The starting design is a 63-residue helical minibinder set against a FixG C-terminal immunoglobulin-like domain-containing protein from Altibacter. Every structure and binding effect here is computed, not measured.

Target sequence: MFSSQIIAQNCNSELKVLKNRNARSVAENDGTQFTFQLINNATSAQTYTIRTEMSNKVFKVKGKVPKRLGPNQNLTRTVLKNRAQIQYITVPAGATVTFQVQVTVPPNTPVNHWGGIDVTATSDMCPNNNISTLLRLYVSDASAE

Starting binder: QSPFGRRFYRLFGRRFYRAYRRFRRRAQQDDDDDDELVAILDQMTPQEVQRFLKSYEAADADQ

Computed backbone of the complex, before any changes:
């Protein structure tokens, strides 16, 4: 036990979206769930705080960016595990736990725009370091055929 | 023409290849500028890519 433990510096954690499906398209008044894998490669259990924030970093496109690529700031986000809203996840040493981020598109959200969402996990063993993953949502116009 | 363009054509057909080429021209792209969008589209289903490219095609007339 002692020989493999490094205080605060061994947070060896990963945050991934299942099947690398970090981008989605959803219509107004609809939603999608992103399934995350939270991986604890450390030798002790870690408790993570999960947060979501809207992001301005959808694209790093140089030059003229069309307005419709500008980020929606209006997406609703809920962190779920076993269909319950949660904020904290404890992952045993060497284990992987899944959780979901439900994203919904409220009424009157601009269509044909992208939104970015930063999902962040911060371990109690590394409170000053976090891991994050960017989600990208294209809000489609359901009436366009 | 990029290798993604030929792969894209085989997977999604002529209609989407035309939309992809139009997108490249409008964004004033070279291969470096393509990498980010290609990575993003690769994370989506074909139906989602189709919806995005269709809206981009339509919006080209608004430019």
């Amino acid at each position: 036990m002692f020989s493999s433990q490094i205080i605060a510096q061994n947070c060896n954690s990963e945050l991934k979206v299942l099947k690398n499906r970090n981008a989605r398209s959803v219509a107004e008044n609809d939603g999608t769930q992103f399934t995350f894998q939270l991986i604890n490669n450390a030798t002790s259990a870690q408790t993570y705080t999960i947060r979501t924030e809207m992001s301005n970093k959808v694209f790093k496109v140089k030059g003229k960016v069309p307005k419709r690529l500008g980020p929606n700031q209006n997406l609703t986000r809920t962190v779920l595990k076993n269909r319950a809203q949660i904020q904290y996840i404890t992952v045993p040493a060497g284990a992987t736990v899944t959780f979901q981020v439900q994203v919904t598109v409220p009424p009157n959200t601009p269509v044909n725009h992208w939104g970015g969402i930063d999902v962040t996990a911060t371990s109690d063993m590394c409170p000053n370091n976090n891991i994050s993953t960017l989600l990208r949502l294209y809000v489609s116009d359901a009436s366009a055929e | 023409q990029s290798p993604f363009g030929r792969r894209f054509y085989r997977l999604f057909g002529r209609r989407f290849y035309r939309a992809y080429r139009r997108f490249r021209r409008r964004a004033q792209q070279d291969d470096d500028d393509d990498d980010e969008l290609v990575a993003i589209l690769d994370q989506m289903t074909p139906q989602e890519v189709q919806r995005f490219l269709k809206s981009y095609e339509a919006a080209d007339a608004d430019q």

The binder sits mainly on helices 3 and 4 and the loop between them. Its Ile40, Met44 and Phe52 gather around the target's Trp114, while its Glu36 and Glu48 form salt bridges with target Arg136 and Arg21, respectively. Each step edits the binder that is the running best.

## Step 1: Y9E+D35E+A39E

What happens when glutamates replace Tyr9, Asp35 and Ala39, none in steady contact with the target?

Result: The prediction is essentially unchanged, and the starting design stays. The glutamates find no partners, and binder Ala59 leaves target Arg68.

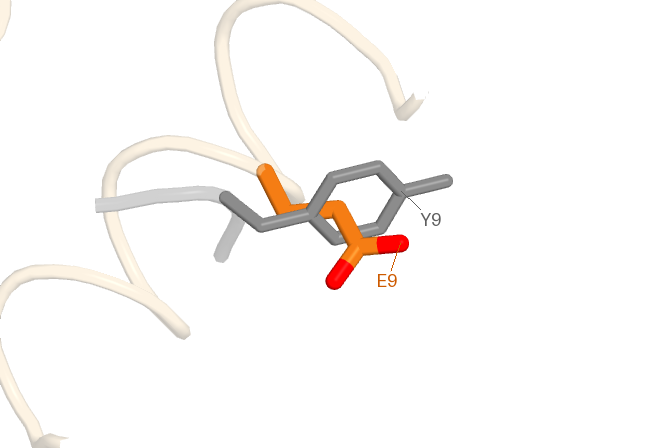
Y9E, old side chain gray and new orange; target residues, blue in close-ups, are too distant to appear. Throughout, dashed lines are the polar contacts of just the one model drawn; a bond that most other predictions lack is treated as absent in the text.

## Step 2: R51Q+D60E

Arg51 rests against target Ser140, while Asp60 has no regular partner. How do glutamine and glutamate compare?

Result: The modelled interface improves, giving a new running best. Gln51 adds a hydrogen bond to target Ser140, a plausible cause, though the two edits are not separated.

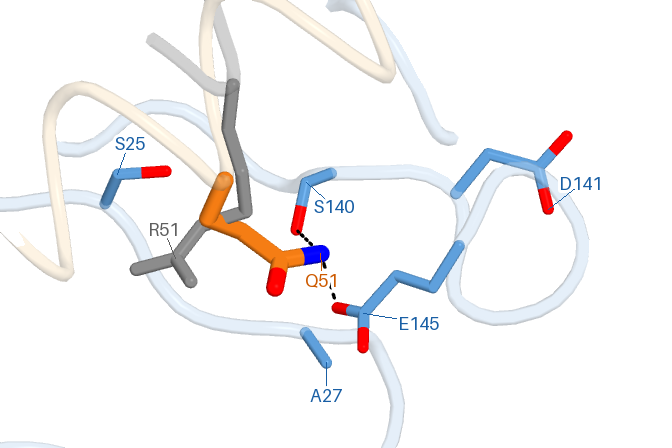
R51Q beside target Ser25, Ser140 and Glu145.

## Step 3: I40V

Ile40 nestles against target Phe59, Trp114 and Arg136. Does trimming one carbon matter?

Result: The predicted effect is neutral, and isoleucine stays. Valine, also branched and hydrophobic, reaches the same residues.

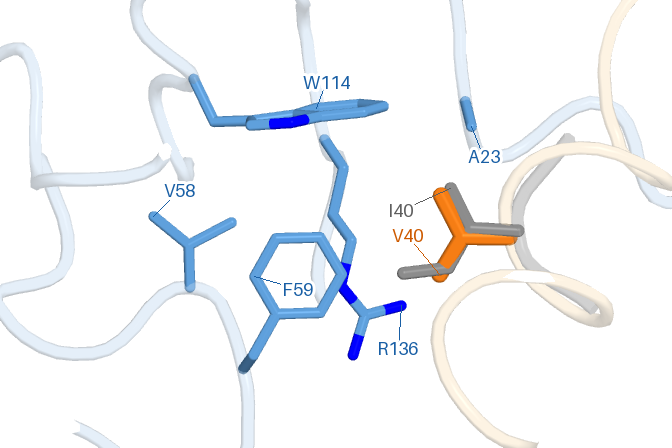
I40V among target Phe59, Trp114 and Arg136.

## Step 4: E36A+E48F+F52Y

Glu36 and Glu48 pair with target arginines, and Phe52 meets target Trp114 and Tyr138. What if all three change?

Result: The variant is far inferior by the score and cannot be placed reliably. Removing both salt bridges is a likely cause, but tyrosine may contribute.

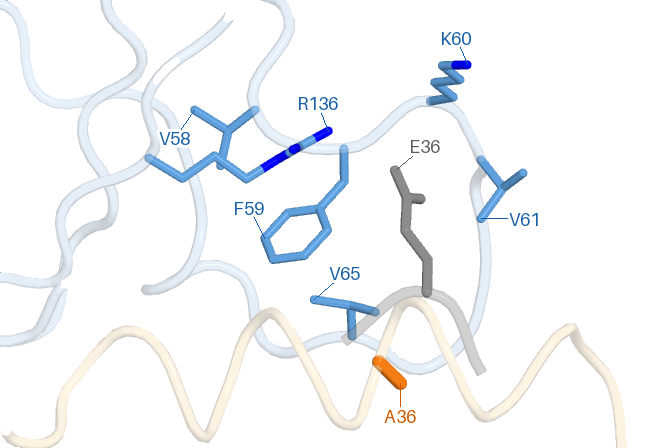
E36A overlaid on the earlier pose, near target Phe59, Lys60 and Arg136.

## Step 5: Q51K

Gln51 hydrogen-bonds to target Ser140. What does lysine do here?

Result: This binder is predicted to bind more weakly, and its placement is uncertain. A neutral amide, able to both donate and accept hydrogen bonds, may suit this spot better than a positive charge.

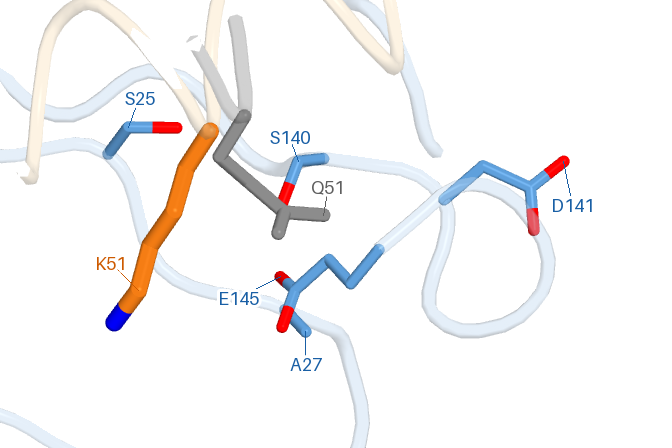
Q51K near target Ser25, Ser140 and Asp141.

## Step 6: E48K

Glu48 pairs with target Arg21 and lies against target Arg24 and Ser25. What follows from reversing its charge?

Result: The predicted effect is strongly negative, with no dependable pose. Lysine presumably trades attraction to the arginines for repulsion.

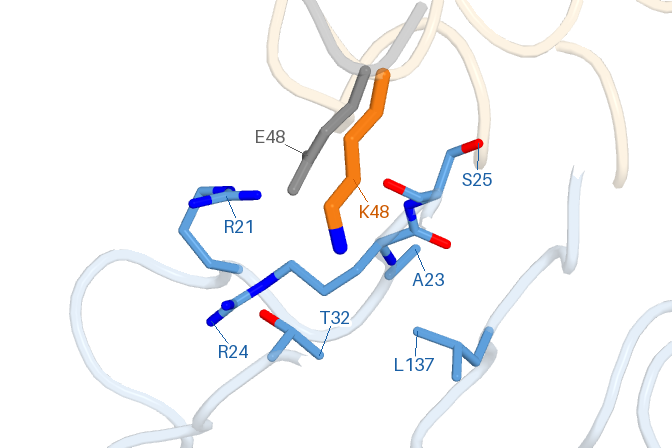
E48K overlaid on the earlier pose, by target Arg21, Arg24 and Ser25.

## Step 7: T45Y

Thr45, in the binder's loop, only grazes target Arg21. How does a large ring fare?

Result: The modelled interface deteriorates sharply, leaving no trustworthy pose. So slight a contact doesn't explain this; tyrosine might crowd the interface or disturb the start of helix 4.

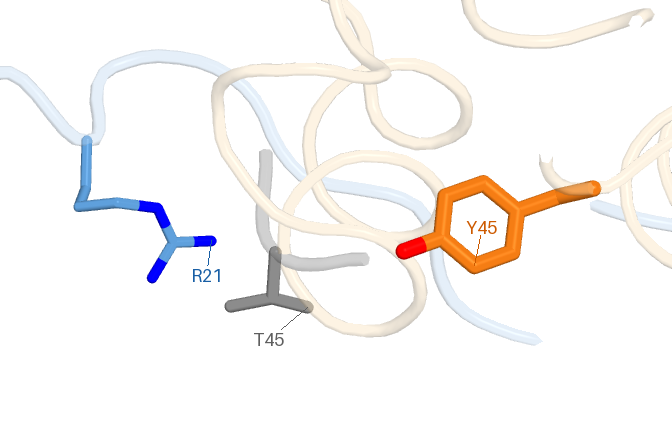
T45Y overlaid on the earlier pose, next to target Arg21.

## Step 8: D32E+E48F

Asp32 has no lasting contact, while Glu48 bridges to target Arg21. What if the first lengthens and the second turns aromatic?

Result: The design is inferior by the score. It sits differently, with neither new residue engaged. The missing negative charge at 48 is again the likely problem.

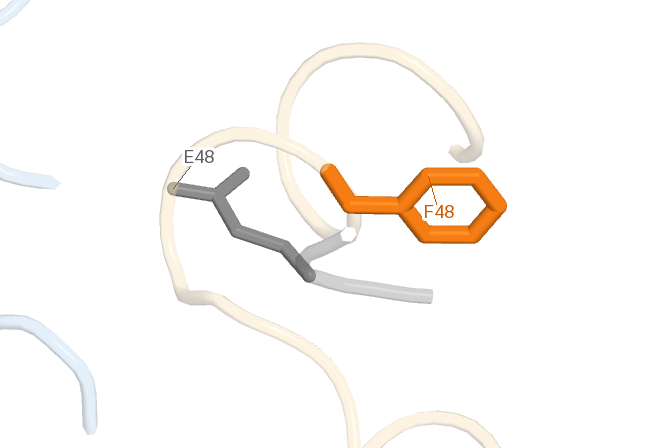
E48F, with the old binder overlaid on the new pose and no target residue nearby.

## Step 9: Q43Y

Gln43 hydrogen-bonds to the backbone of target Ala23 and, through its own backbone, to target Arg21. How does tyrosine compare?

Result: The variant is predicted to bind far more weakly, and no clear pose emerges. The ring may be too bulky to lie so near the target's backbone.

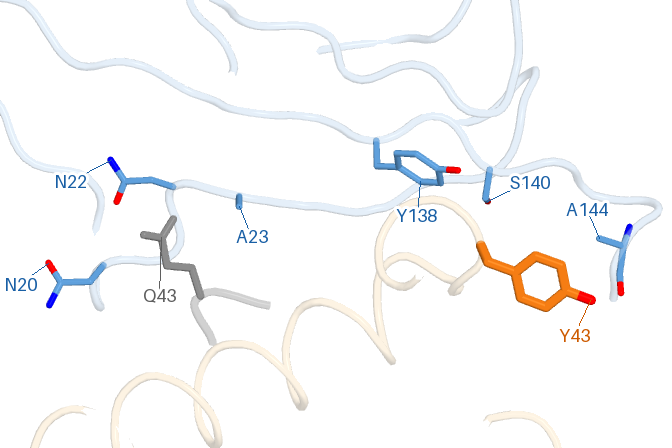
Q43Y overlaid on the earlier pose, near target Asn20, Asn22 and Ala23.

## Step 10: M44L+F52A

Met44 and Phe52 both press on target Trp114. What do leucine and alanine change?

Result: The predicted effect is negative. Leu44 still meets target Ala23, Arg24 and Ser25, and Ala52 target Tyr138, but neither reaches the tryptophan. That loss probably outweighs new contacts elsewhere.

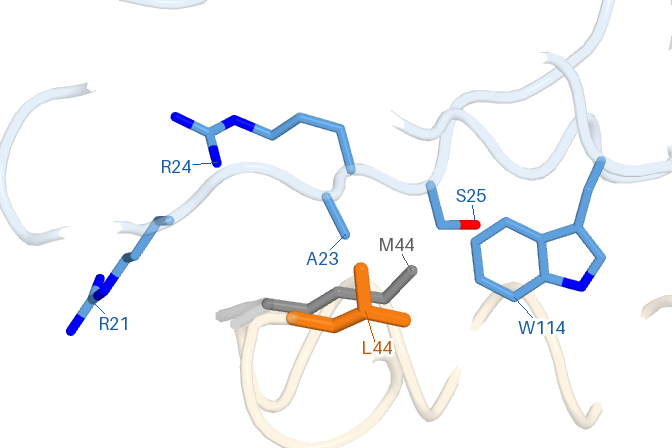
M44L with target Ala23, Arg24, Ser25 and Trp114.

## Step 11: A19R

Ala19, on helix 2, has no stable contact with the target. What does a long, positive side chain do?

Result: The design is predicted to bind more tightly and becomes the running best. Arg19 hydrogen-bonds to the backbone of target Glu145, and binder Lys54 and Ser55 meet target Ala144 and Asp141. Engaging this acidic tail may outweigh the hydrogen bonds lost at binder Glu36 and Gln51.

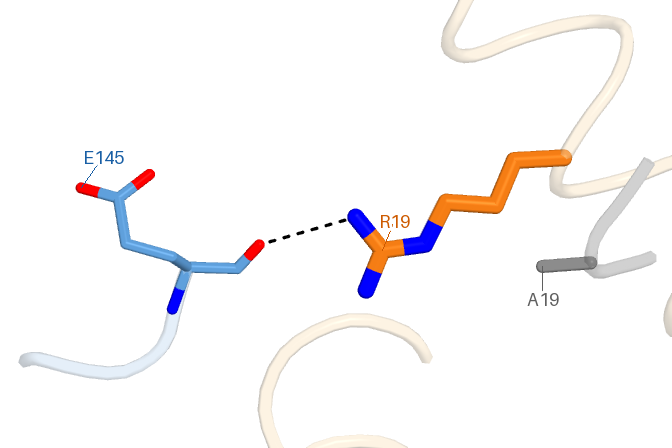
A19R with target Glu145.

## Step 12: I40L+E48S+Y56N

Ile40 touches target Ala23, Trp114 and Arg136, Glu48 pairs with target Arg21, and Tyr56 lies on target Val65 and Tyr138. What does replacing them do?

Result: By the score, this variant is greatly inferior, and its position is unresolved. Losing the salt bridge fits earlier steps, although any of the edits could contribute.

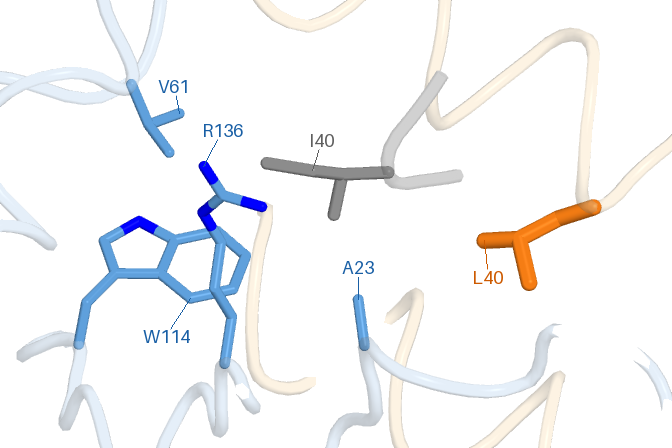
I40L overlaid on the earlier pose, among target Ala23, Trp114 and Arg136.

## Step 13: Y9E+D32E+I40V

Tyr9 and Asp32 lack steady partners, while Ile40 meets target Ala23, Trp114 and Arg136. How do these familiar edits behave together?

Result: The combination is superior by the score, and all three carry forward. Val40 touches target Phe59 instead of Ala23, and binder Glu36 regains its hydrogen bond to the backbone of target Lys60. The new glutamates stay unengaged. Since I40V alone is neutral in step 3, no single edit earns the credit.

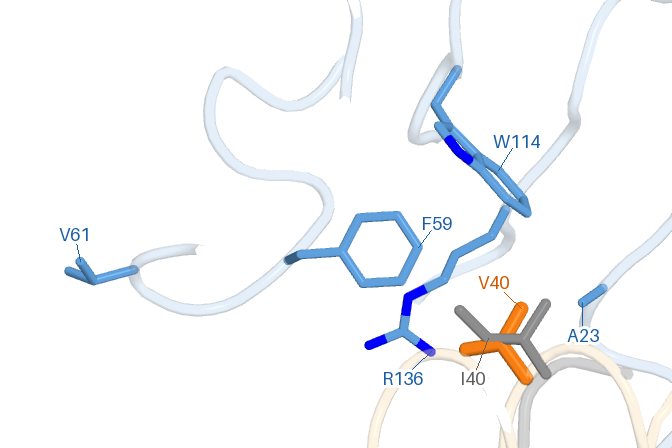
I40V surrounded by target Ala23, Phe59, Trp114 and Arg136.

## Step 14: E60D

Glu60 just brushes target Arg68. Does a shorter acid make a difference?

Result: The prediction holds about level, so Glu60 stays. Aspartate keeps no steady contact, suggesting that this one matters little.

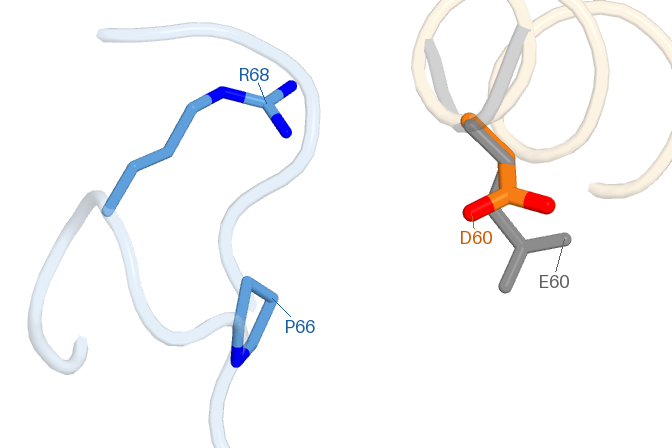
E60D near target Pro66 and Arg68.

## Step 15: V40I+Q51R+E60D

Val40 sits by target Phe59 and Trp114, Gln51 now hydrogen-bonds to target Ser25, and Glu60 skims target Arg68. What if all revert?

Result: The modelled interface deteriorates. Arg51 reaches target Val26 and Ala27, but binder Glu36 loses target Phe59 and its bond to target Lys60, and binder Leu37 leaves target Trp114. With E60D neutral alone, suspicion falls on the other two edits.

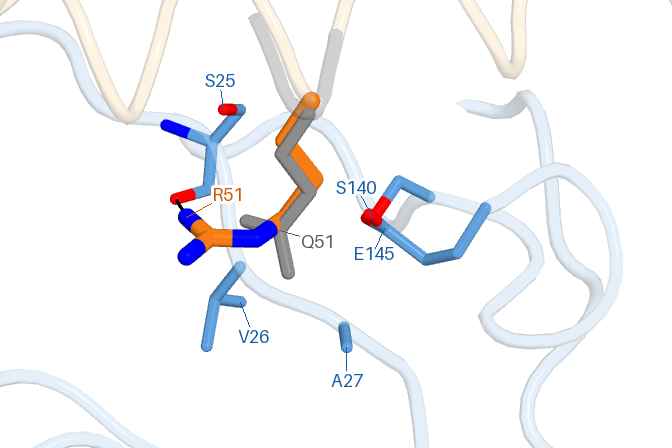
Q51R beside target Ser25, Val26, Ala27 and Ser140.

## Step 16: R21L

The binder's own Arg21, on helix 2, holds no consistent contact. What about leucine?

Result: Predicted binding is much the same, and the edit is not kept. Leucine also stays clear of the target, though binder Asp33 now meets target Lys62.

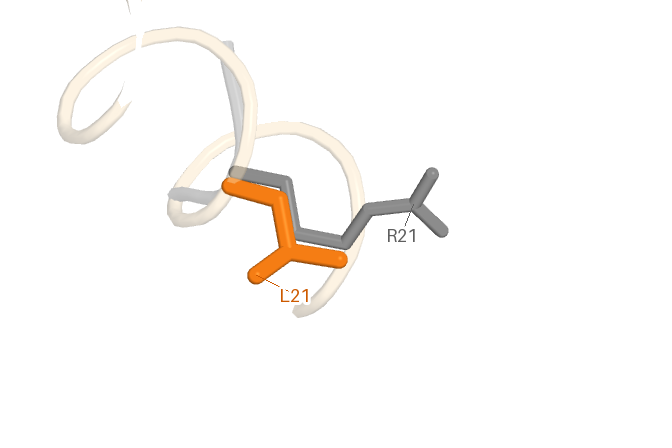
R21L, with no target residue close enough to show.

## Step 17: R19K+D34E+A59S

Arg19 now only grazes target Glu145, Asp34 brushes target Lys64, and Ala59 rests on target Asn112. How do three conservative swaps play out?

Result: The variant is predicted to bind more weakly. Ser59 adds a hydrogen bond to target Arg68, but Lys19 has no steady partner and binder Lys54 loses target Ala144. A looser hold on the tail may be responsible.

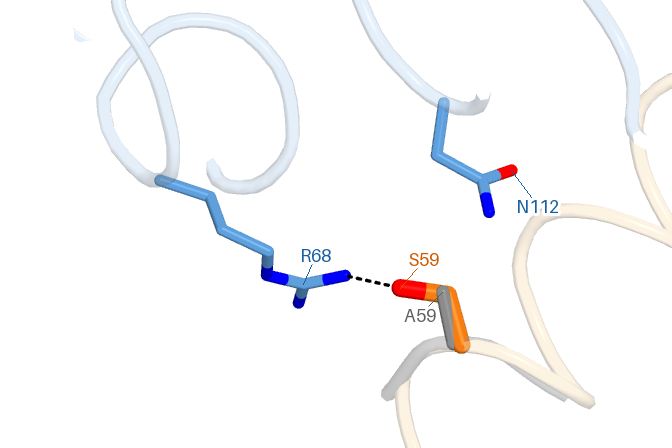
A59S with target Arg68 and Asn112.

## Step 18: Q51S+F52Y+E60K

Gln51 contacts target Ser25 and Ser140, Phe52 lies against target Trp114 and Tyr138, and Glu60 skims target Arg68. What do two hydroxyls and a charge reversal bring?

Result: The predicted effect is large and negative. Ser51 hydrogen-bonds to target Ser140 and Glu145, and Tyr52 keeps its aromatic neighbours, but binder Leu37 and Lys54 lose target Trp114 and Ala144. These contacts don't fully explain so large a drop.

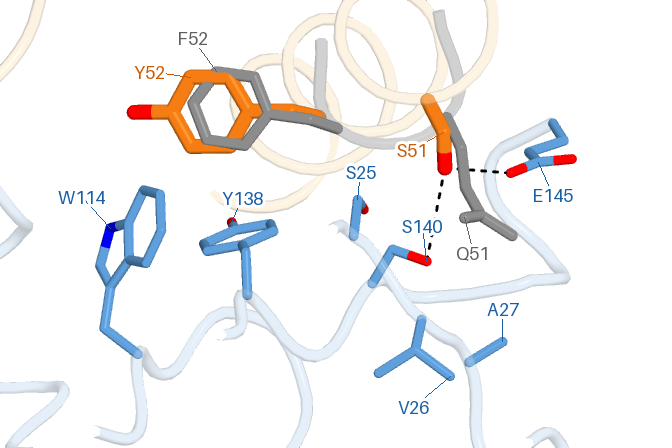
F52Y and Q51S among target Trp114, Tyr138, Ser140 and Glu145.

## What this target wants

The overall best comes from step 13. It carries Y9E+A19R+D32E+I40V+R51Q+D60E, has a confidently modelled interface, and is predicted to bind far more tightly than the start.

Final binder: QSPFGRRFERLFGRRFYRRYRRFRRRAQQDDEDDDELVAVLDQMTPQEVQQFLKSYEAAEADQ

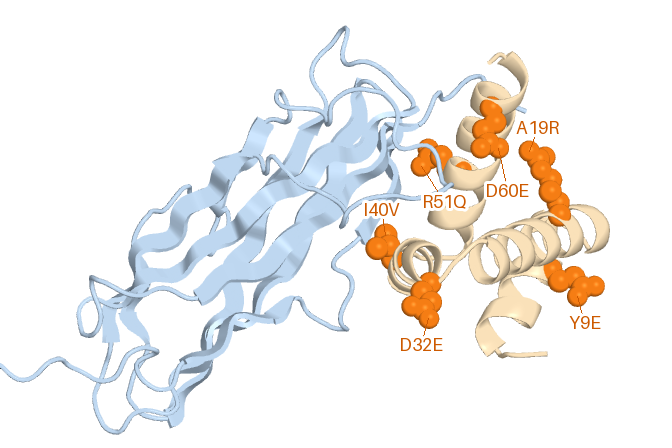
The final complex, target pale blue and binder pale orange, with side chains changed from the start as orange spheres.

The predictions favor a hydrophobic cluster of binder Leu37, Val40, Met44 and Phe52 around target Trp114, extended by binder Tyr56 on target Tyr138. Acids flank it: binder Glu36 faces target Arg136, and binder Glu48 faces target Arg21. The case for Glu48 is stronger, since every variant replacing it falls behind.

At the edges, they favor glutamine at binder positions 43 and 51 for hydrogen bonding, and arginine at 19 near the target's acidic tail. They disfavor tyrosine at 43 or 45, lysine at 48 or 51, and paired edits at 44 and 52 that give up contact with target Trp114.